The surface covered by this nanobody consisted of a helix, the loop leading into it and a neighbouring β-strand, all belonging to a bacterial UDP-N-acetylglucosamine kinase. Every structure and binding effect described here was computed rather than measured.

Target sequence: MSPNVYIVAGPNGAGKTTFAREFLPNYVKCLEFANADLIAEGISPFSPEQAAIRAGRLMIEQIHLLANRSSDFGFETTLAGKSYVRLLADLKSKDYRIYLYFL

Starting nanobody, numbered sequentially along the chain: QVQLQESGGGLVAAGGSLRLSCAASGNTFNIFANGWYRQAPGKERELVASILMDGETDYADSVKGRFTISRDNAKNTVYLAMASLKPEDTAVYYCAAFALKWLSPNSNISELEIYWGQGTQVTVSS

In the starting model, the binder's CDR3 ran along the target strand from Arg97 to Phe102, pairing backbone with backbone. Binder residues from CDR1, CDR2, the framework and both ends of CDR3 covered the target helix from Tyr84 to Lys92, while CDR2 also reached the loop at Lys82. Each mutant was made from the running best, initially this starting design, and compared with it.

The CDR3 substitution Phe98Leu moved predicted binding downward. The phenylalanine had rested against Val85 and Ala89 on the target helix, and the mutant could not be placed on the target with confidence. Leucine is also hydrophobic, but it probably covered these small side chains less well than a flat ring.

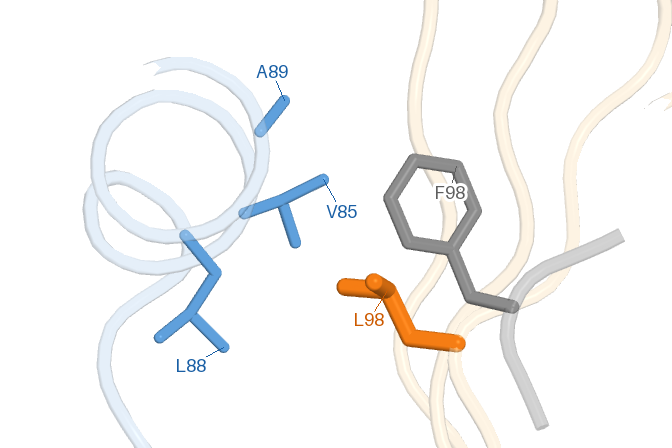
Phe98Leu is shown by target Val85, Leu88 and Ala89, with the old side chain gray, the new one orange and target residues blue. In every panel, a dashed line is a polar contact in that particular model; the text follows the consensus of the predictions, so the two can differ.

When the binder underwent Leu100Gly in CDR3, the complex was predicted to form less readily. The leucine had leaned on Phe102 of the target strand. No reliable pose emerged with glycine, which offers no side chain to an aromatic ring and may also have loosened the loop.

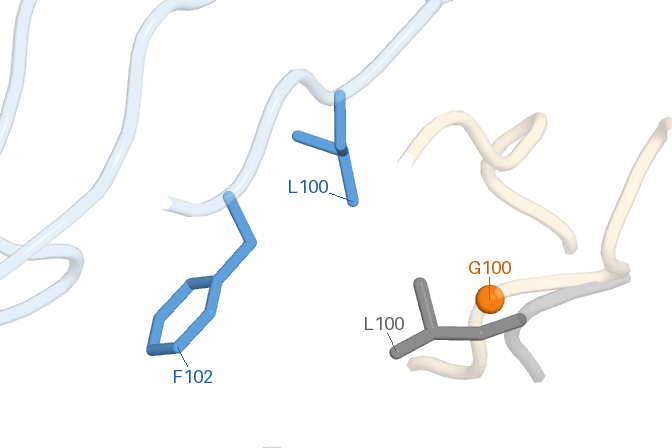
Leu100Gly is shown by the target's Leu100 and Phe102.

Together, Leu100Ser and Glu111Val lowered predicted binding. Besides replacing the leucine beside target Phe102, this mutant removed a CDR3 glutamate that had formed a salt bridge with target Arg97 and lain against Tyr99. Its placement was uncertain, and either the lost hydrophobic surface or the lost charge could have been responsible.

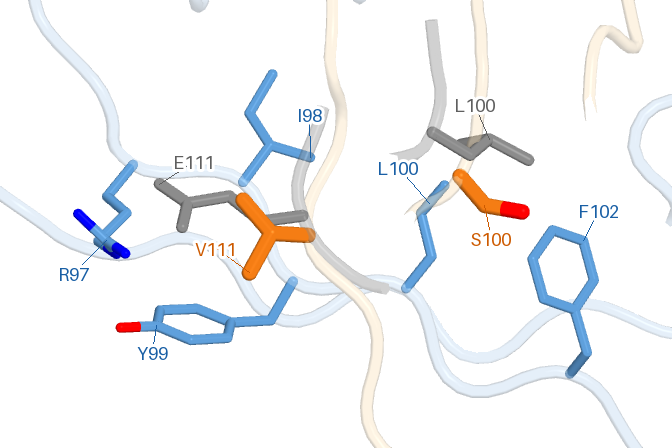
Leu100Ser and Glu111Val are shown with target Arg97, Ile98, Tyr99, Leu100 and Phe102.

With Ser110Leu in CDR3, the complex was expected to be less stable. The serine had hydrogen-bonded to the target's Leu100, backbone to backbone. Leucine could in principle do the same, so the lack of a dependable pose suggested that there was little room for its larger side chain.

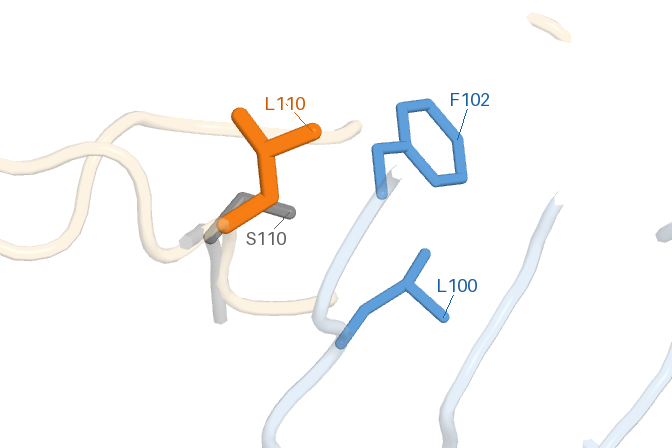
Ser110Leu is shown by the target's Leu100 and Phe102.

For Leu100Thr, the computed shift in binding was downward, and the binder's position was unresolved. Threonine is shorter and more polar than the leucine that had met target Phe102. Read alongside the glycine and serine mutants, this suggested that binder position 100 needed a hydrophobic side chain long enough to reach the ring.

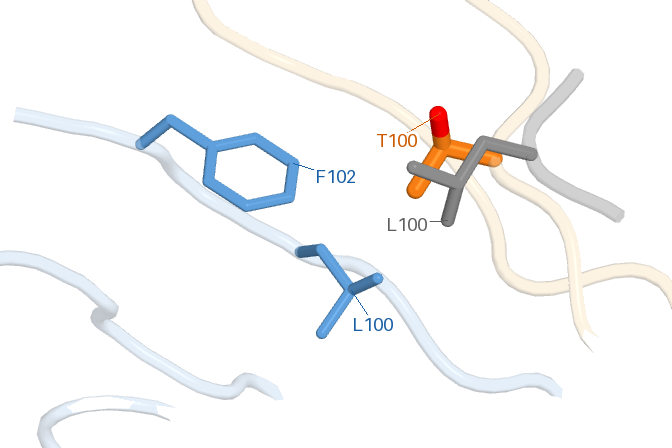
Leu100Thr is shown by the target's Leu100 and Phe102.

Once the binder carried Leu52Phe and Ser110Thr, the complex was predicted to form less readily. Leu52 in CDR2 had sat against target Tyr84 and Val85, while binder Ser110 had paired with the strand. Both substitutions added bulk, so crowding was plausible at either site, but there was no trustworthy pose to settle the matter.

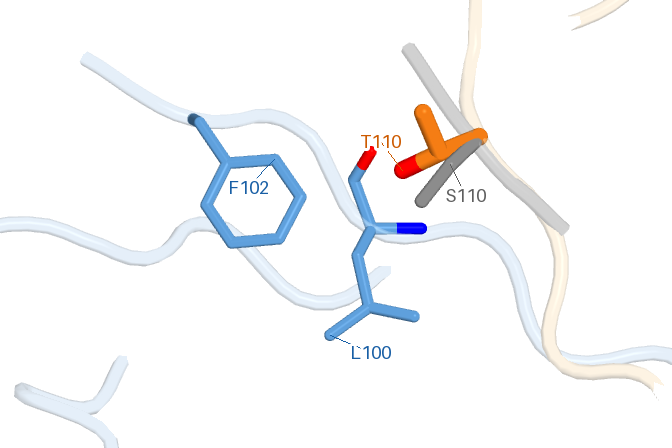
Ser110Thr is shown by target Leu100 and Phe102, with the mutant laid onto the earlier design's pose.

Here Asp58Thr and Glu111Asp reduced modelled binding, leaving the docking uncertain. Asp58 in CDR2 had touched target Lys82 and formed a salt bridge with Arg86, which neutral threonine could not reproduce. Aspartate at binder position 111 kept the charge but had less reach toward target Arg97. Their separate effects remained unknown.

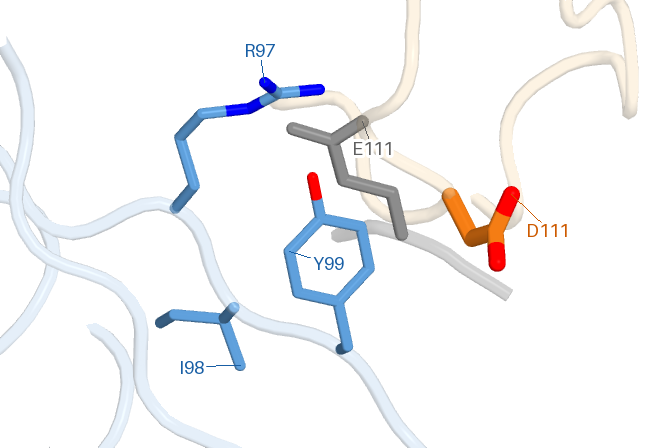
Glu111Asp is shown by target Arg97, Ile98 and Tyr99, with the mutant laid onto the earlier design's pose.

A binder that acquired Phe98Leu and Ile109Thr was expected to make a less stable complex, and it found no well-defined pose. The original residues had covered the target's helix and its Tyr101, respectively. Because Phe98Leu had already been unfavorable alone, little could be learned about putting polar threonine beside that tyrosine.

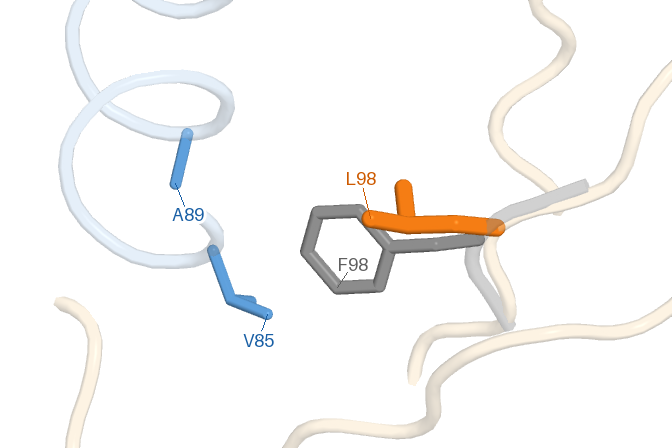
Phe98Leu is shown by target Val85 and Ala89, with the mutant laid onto the earlier design's pose.

Leu103Trp in CDR3 sent predicted binding down. The leucine had lain against target Tyr99, and the mutant could not be positioned reliably. Although tryptophan can stack on tyrosine, its rigid double ring may not have fitted here. The starting design was still the running best.

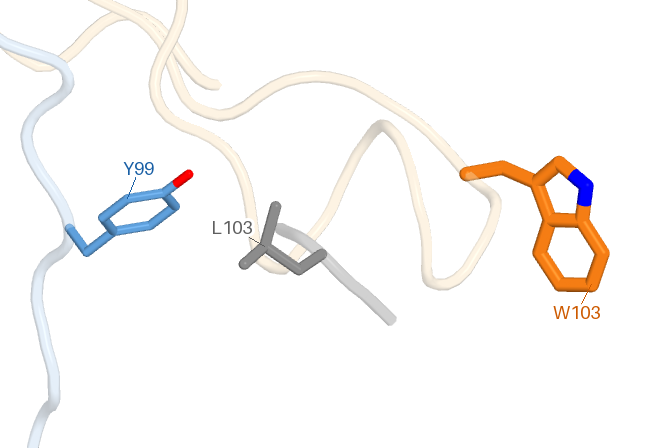
Leu103Trp is shown by target Tyr99.

With the CDR3 substitutions Asn108Arg and Ile109Val, the complex was predicted to form more readily. The asparagine had paired with the backbone of target Phe102, hydrogen-bonded to it through its side chain as well, and rested against that residue. Arginine retained only the backbone pairing, while valine met target Tyr101 as isoleucine had. These contacts did not explain the gain, and neither substitution could be credited alone. Both were carried forward in the new running best.

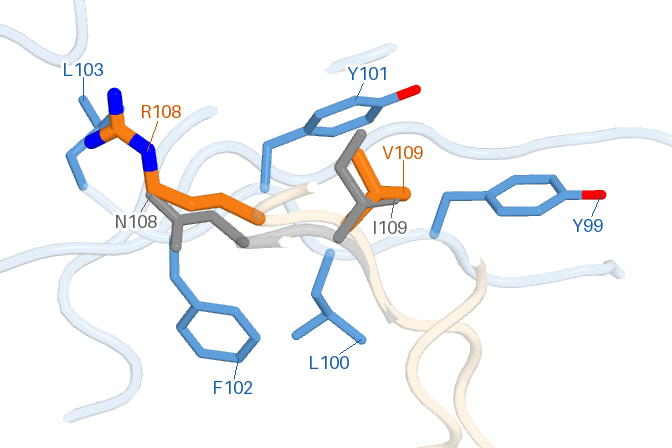
Asn108Arg and Ile109Val are shown with the target strand from Tyr99 to Leu103.

Val109Ile combined with Leu112Asp sharply lowered predicted binding and left no credible pose. The first substitution restored the original residue beside target Tyr101. The second replaced a CDR3 leucine that had nestled against target Lys92 and Ile98 and paired with the latter's backbone. Burying a carboxylate there was probably costly despite the nearby lysine, although the reversion may also have contributed.

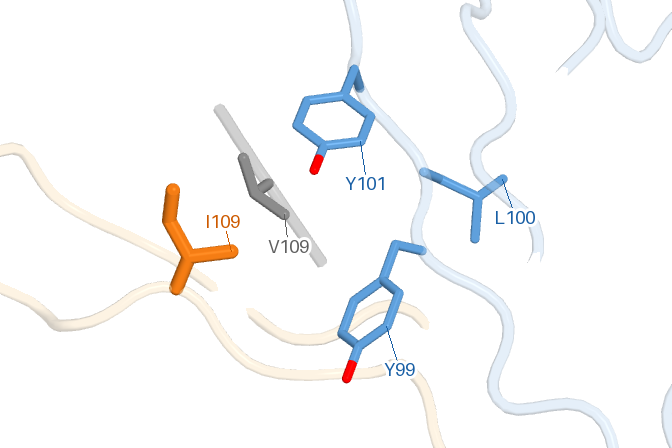
Val109Ile is shown by target Tyr99, Leu100 and Tyr101, with the mutant laid onto the earlier design's pose.

Given Phe98Trp, the binder was expected to form a far less stable complex. Its placement was uncertain, whereas phenylalanine had fitted against target Val85 and Ala89. Since both a smaller aliphatic residue and a larger aromatic one had fared worse, this patch of helix appeared to select for shape as well as hydrophobicity.

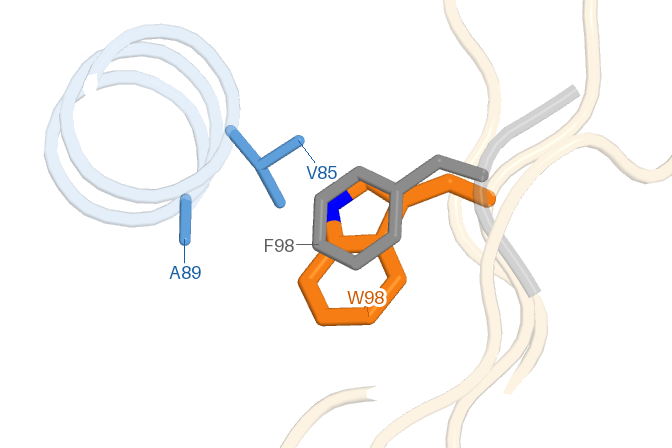
Phe98Trp is shown by target Val85 and Ala89.

For Asp58Gln, predicted binding moved steeply downward. The aspartate had maintained its salt bridge with target Arg86 in the running best, and the mutant yielded no convincing pose. Glutamine can accept hydrogen bonds from arginine, but it lacks the complementary charge, which was the likely deficit.

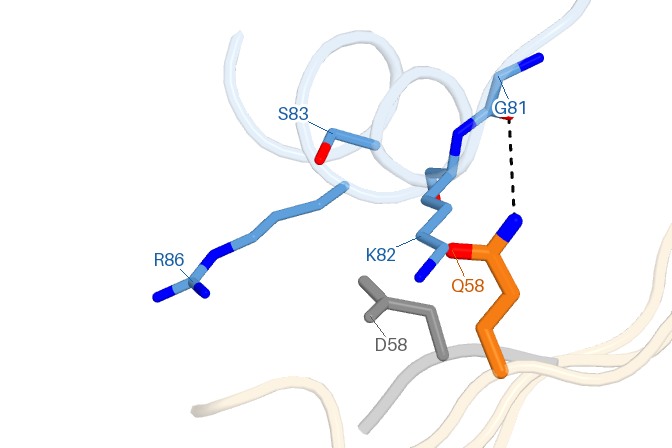
Asp58Gln is shown by target Gly81, Lys82, Ser83 and Arg86.

When the same residue underwent Asp58Met, the complex was predicted to form much less readily, again without a settled pose. Methionine might lie along the aliphatic part of target Arg86, but could not pair with its charge. Both a polar and a hydrophobic replacement had thus fallen short, pointing to the value of the carboxylate.

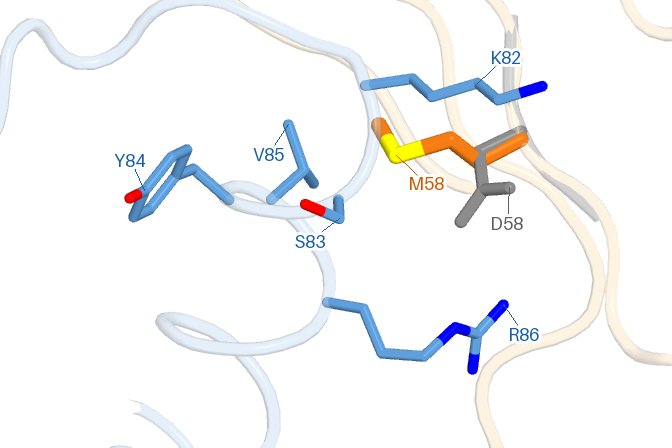
Asp58Met is shown by the target segment from Lys82 to Arg86, with the mutant laid onto the earlier design's pose.

Here Tyr59Phe and Ser110Asp greatly reduced modelled binding, and the binder could not be docked with any certainty. Tyr59 in CDR2 had only grazed target Arg86, whereas binder Ser110 had paired with target Leu100. Placing a charge near that hydrophobic stretch seemed the likelier cause, though loss of the tyrosine hydroxyl could not be excluded.

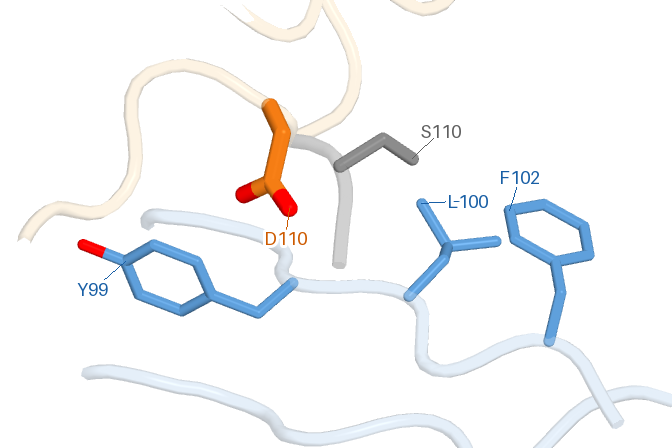
Ser110Asp is shown by target Tyr99, Leu100 and Phe102, with the mutant laid onto the earlier design's pose.

After the binder acquired Asp58Ser and Leu112Tyr, the complex was expected to be much less stable, and its geometry was unresolved. Serine removed the charge facing target Arg86, while tyrosine put a large ring where leucine had fitted against target Lys92 and Ile98. The lost charge alone might have sufficed, so the tyrosine's effect remained open.

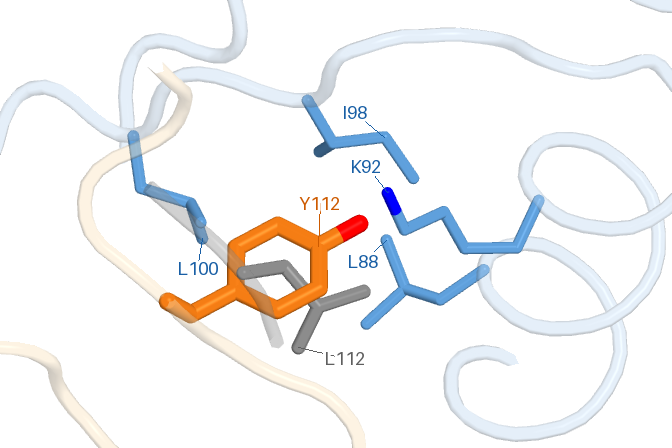
Leu112Tyr is shown by target Leu88, Lys92, Ile98 and Leu100, with the mutant laid onto the earlier design's pose.

Leu52Gly shifted predicted binding upward. In the running best, the leucine had pressed against target Val85, whereas glycine only brushed Tyr84 and Val85. However, the backbone of the neighbouring binder residue, Met53, gained a hydrogen bond to target Tyr84. Removing the side chain probably let CDR2 settle differently against the helix, a reading consistent with the earlier decline of the mutant containing Leu52Phe. This mutant became the running best.

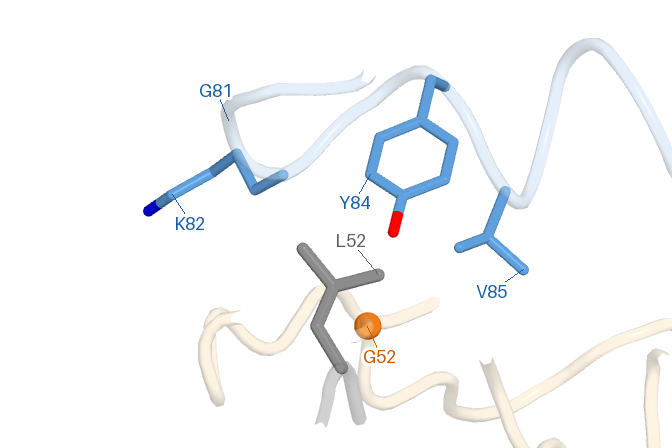
Leu52Gly is shown by target Gly81, Lys82, Tyr84 and Val85.

With Arg108Val, the complex was predicted to form far less readily. By this stage the arginine both paired with the backbone of target Phe102 and lay against that residue, but the valine mutant had no reliable pose. Asparagine and arginine had each been accommodated, so branching close to the backbone or loss of polarity may have been the difficulty.

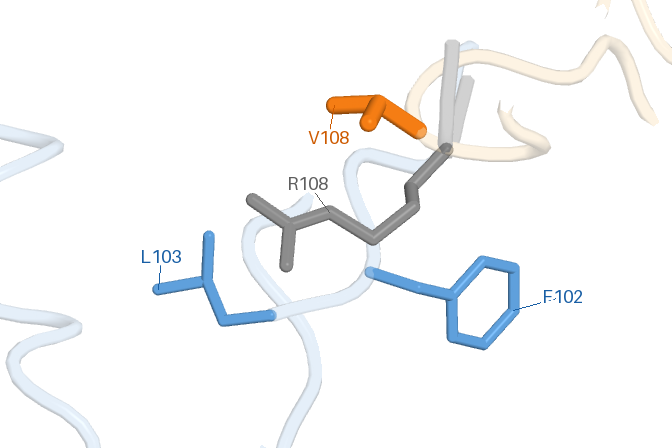
Arg108Val is shown by the target's Phe102 and Leu103.

Here Ser110Ala raised predicted binding and gave a new running best. Alanine kept the serine's backbone hydrogen bond with target Leu100, so the contacts did not directly explain the gain. A small nonpolar side chain may have suited the space near target Leu100 and Phe102, in keeping with the poorer mutants containing leucine, threonine or aspartate at this position.

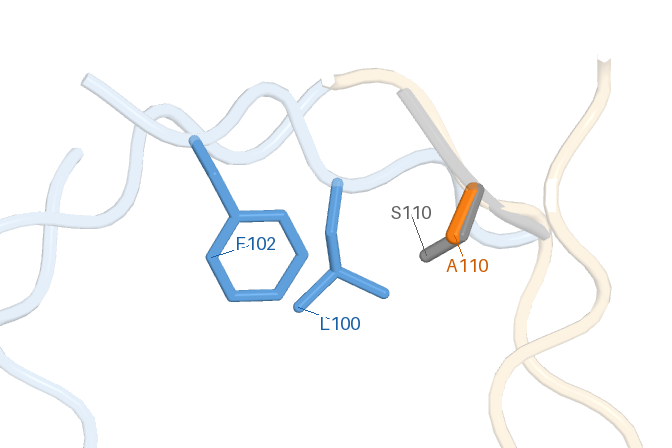
Ser110Ala is shown by the target's Leu100 and Phe102.

The best design overall carried Leu52Gly, Asn108Arg, Ile109Val and Ser110Ala. It was predicted to bind far better than the starting nanobody, although its interface was modelled with only moderate confidence.

Final sequence: QVQLQESGGGLVAAGGSLRLSCAASGNTFNIFANGWYRQAPGKERELVASIGMDGETDYADSVKGRFTISRDNAKNTVYLAMASLKPEDTAVYYCAAFALKWLSPNSRVAELEIYWGQGTQVTVSS

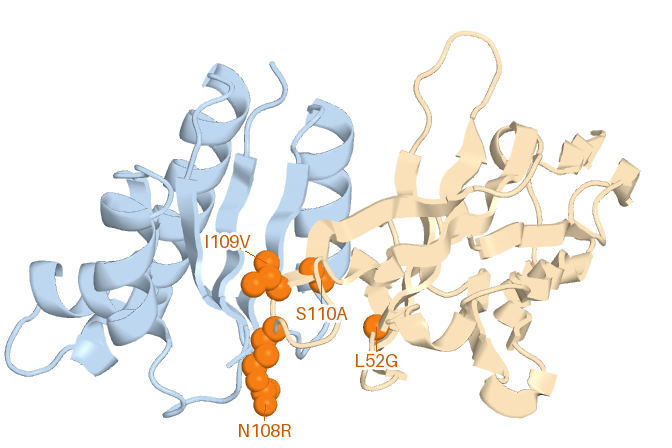
The whole final complex is shown with the target pale blue, the binder pale orange and the side chains that differ from the start as orange spheres.

Along the target strand, the predictions favored backbone pairing from binder positions 108, 110 and 112 to target Phe102, Leu100 and Ile98. The preferred side chains were small, nonpolar alanine at 110 and leucine at 112, together with arginine at 108 and valine at 109, which had been introduced as a pair. Leucines at binder positions 100 and 103 suited target Phe102 and Tyr99. Binder Glu111 remained opposite target Arg97, although it was never changed alone.

On the target helix, the predictions favored phenylalanine at binder position 98 over Val85 and Ala89, a negative charge at 58 facing Arg86, and glycine at 52, which appeared to let the CDR2 backbone engage Tyr84. They argued against neutralizing position 58, resizing 98, shortening 100, enlarging 103 or 110, or putting valine at 108. More tentatively, they also disfavored acidic residues at 110 and 112, where the binder lay against hydrophobic parts of the target.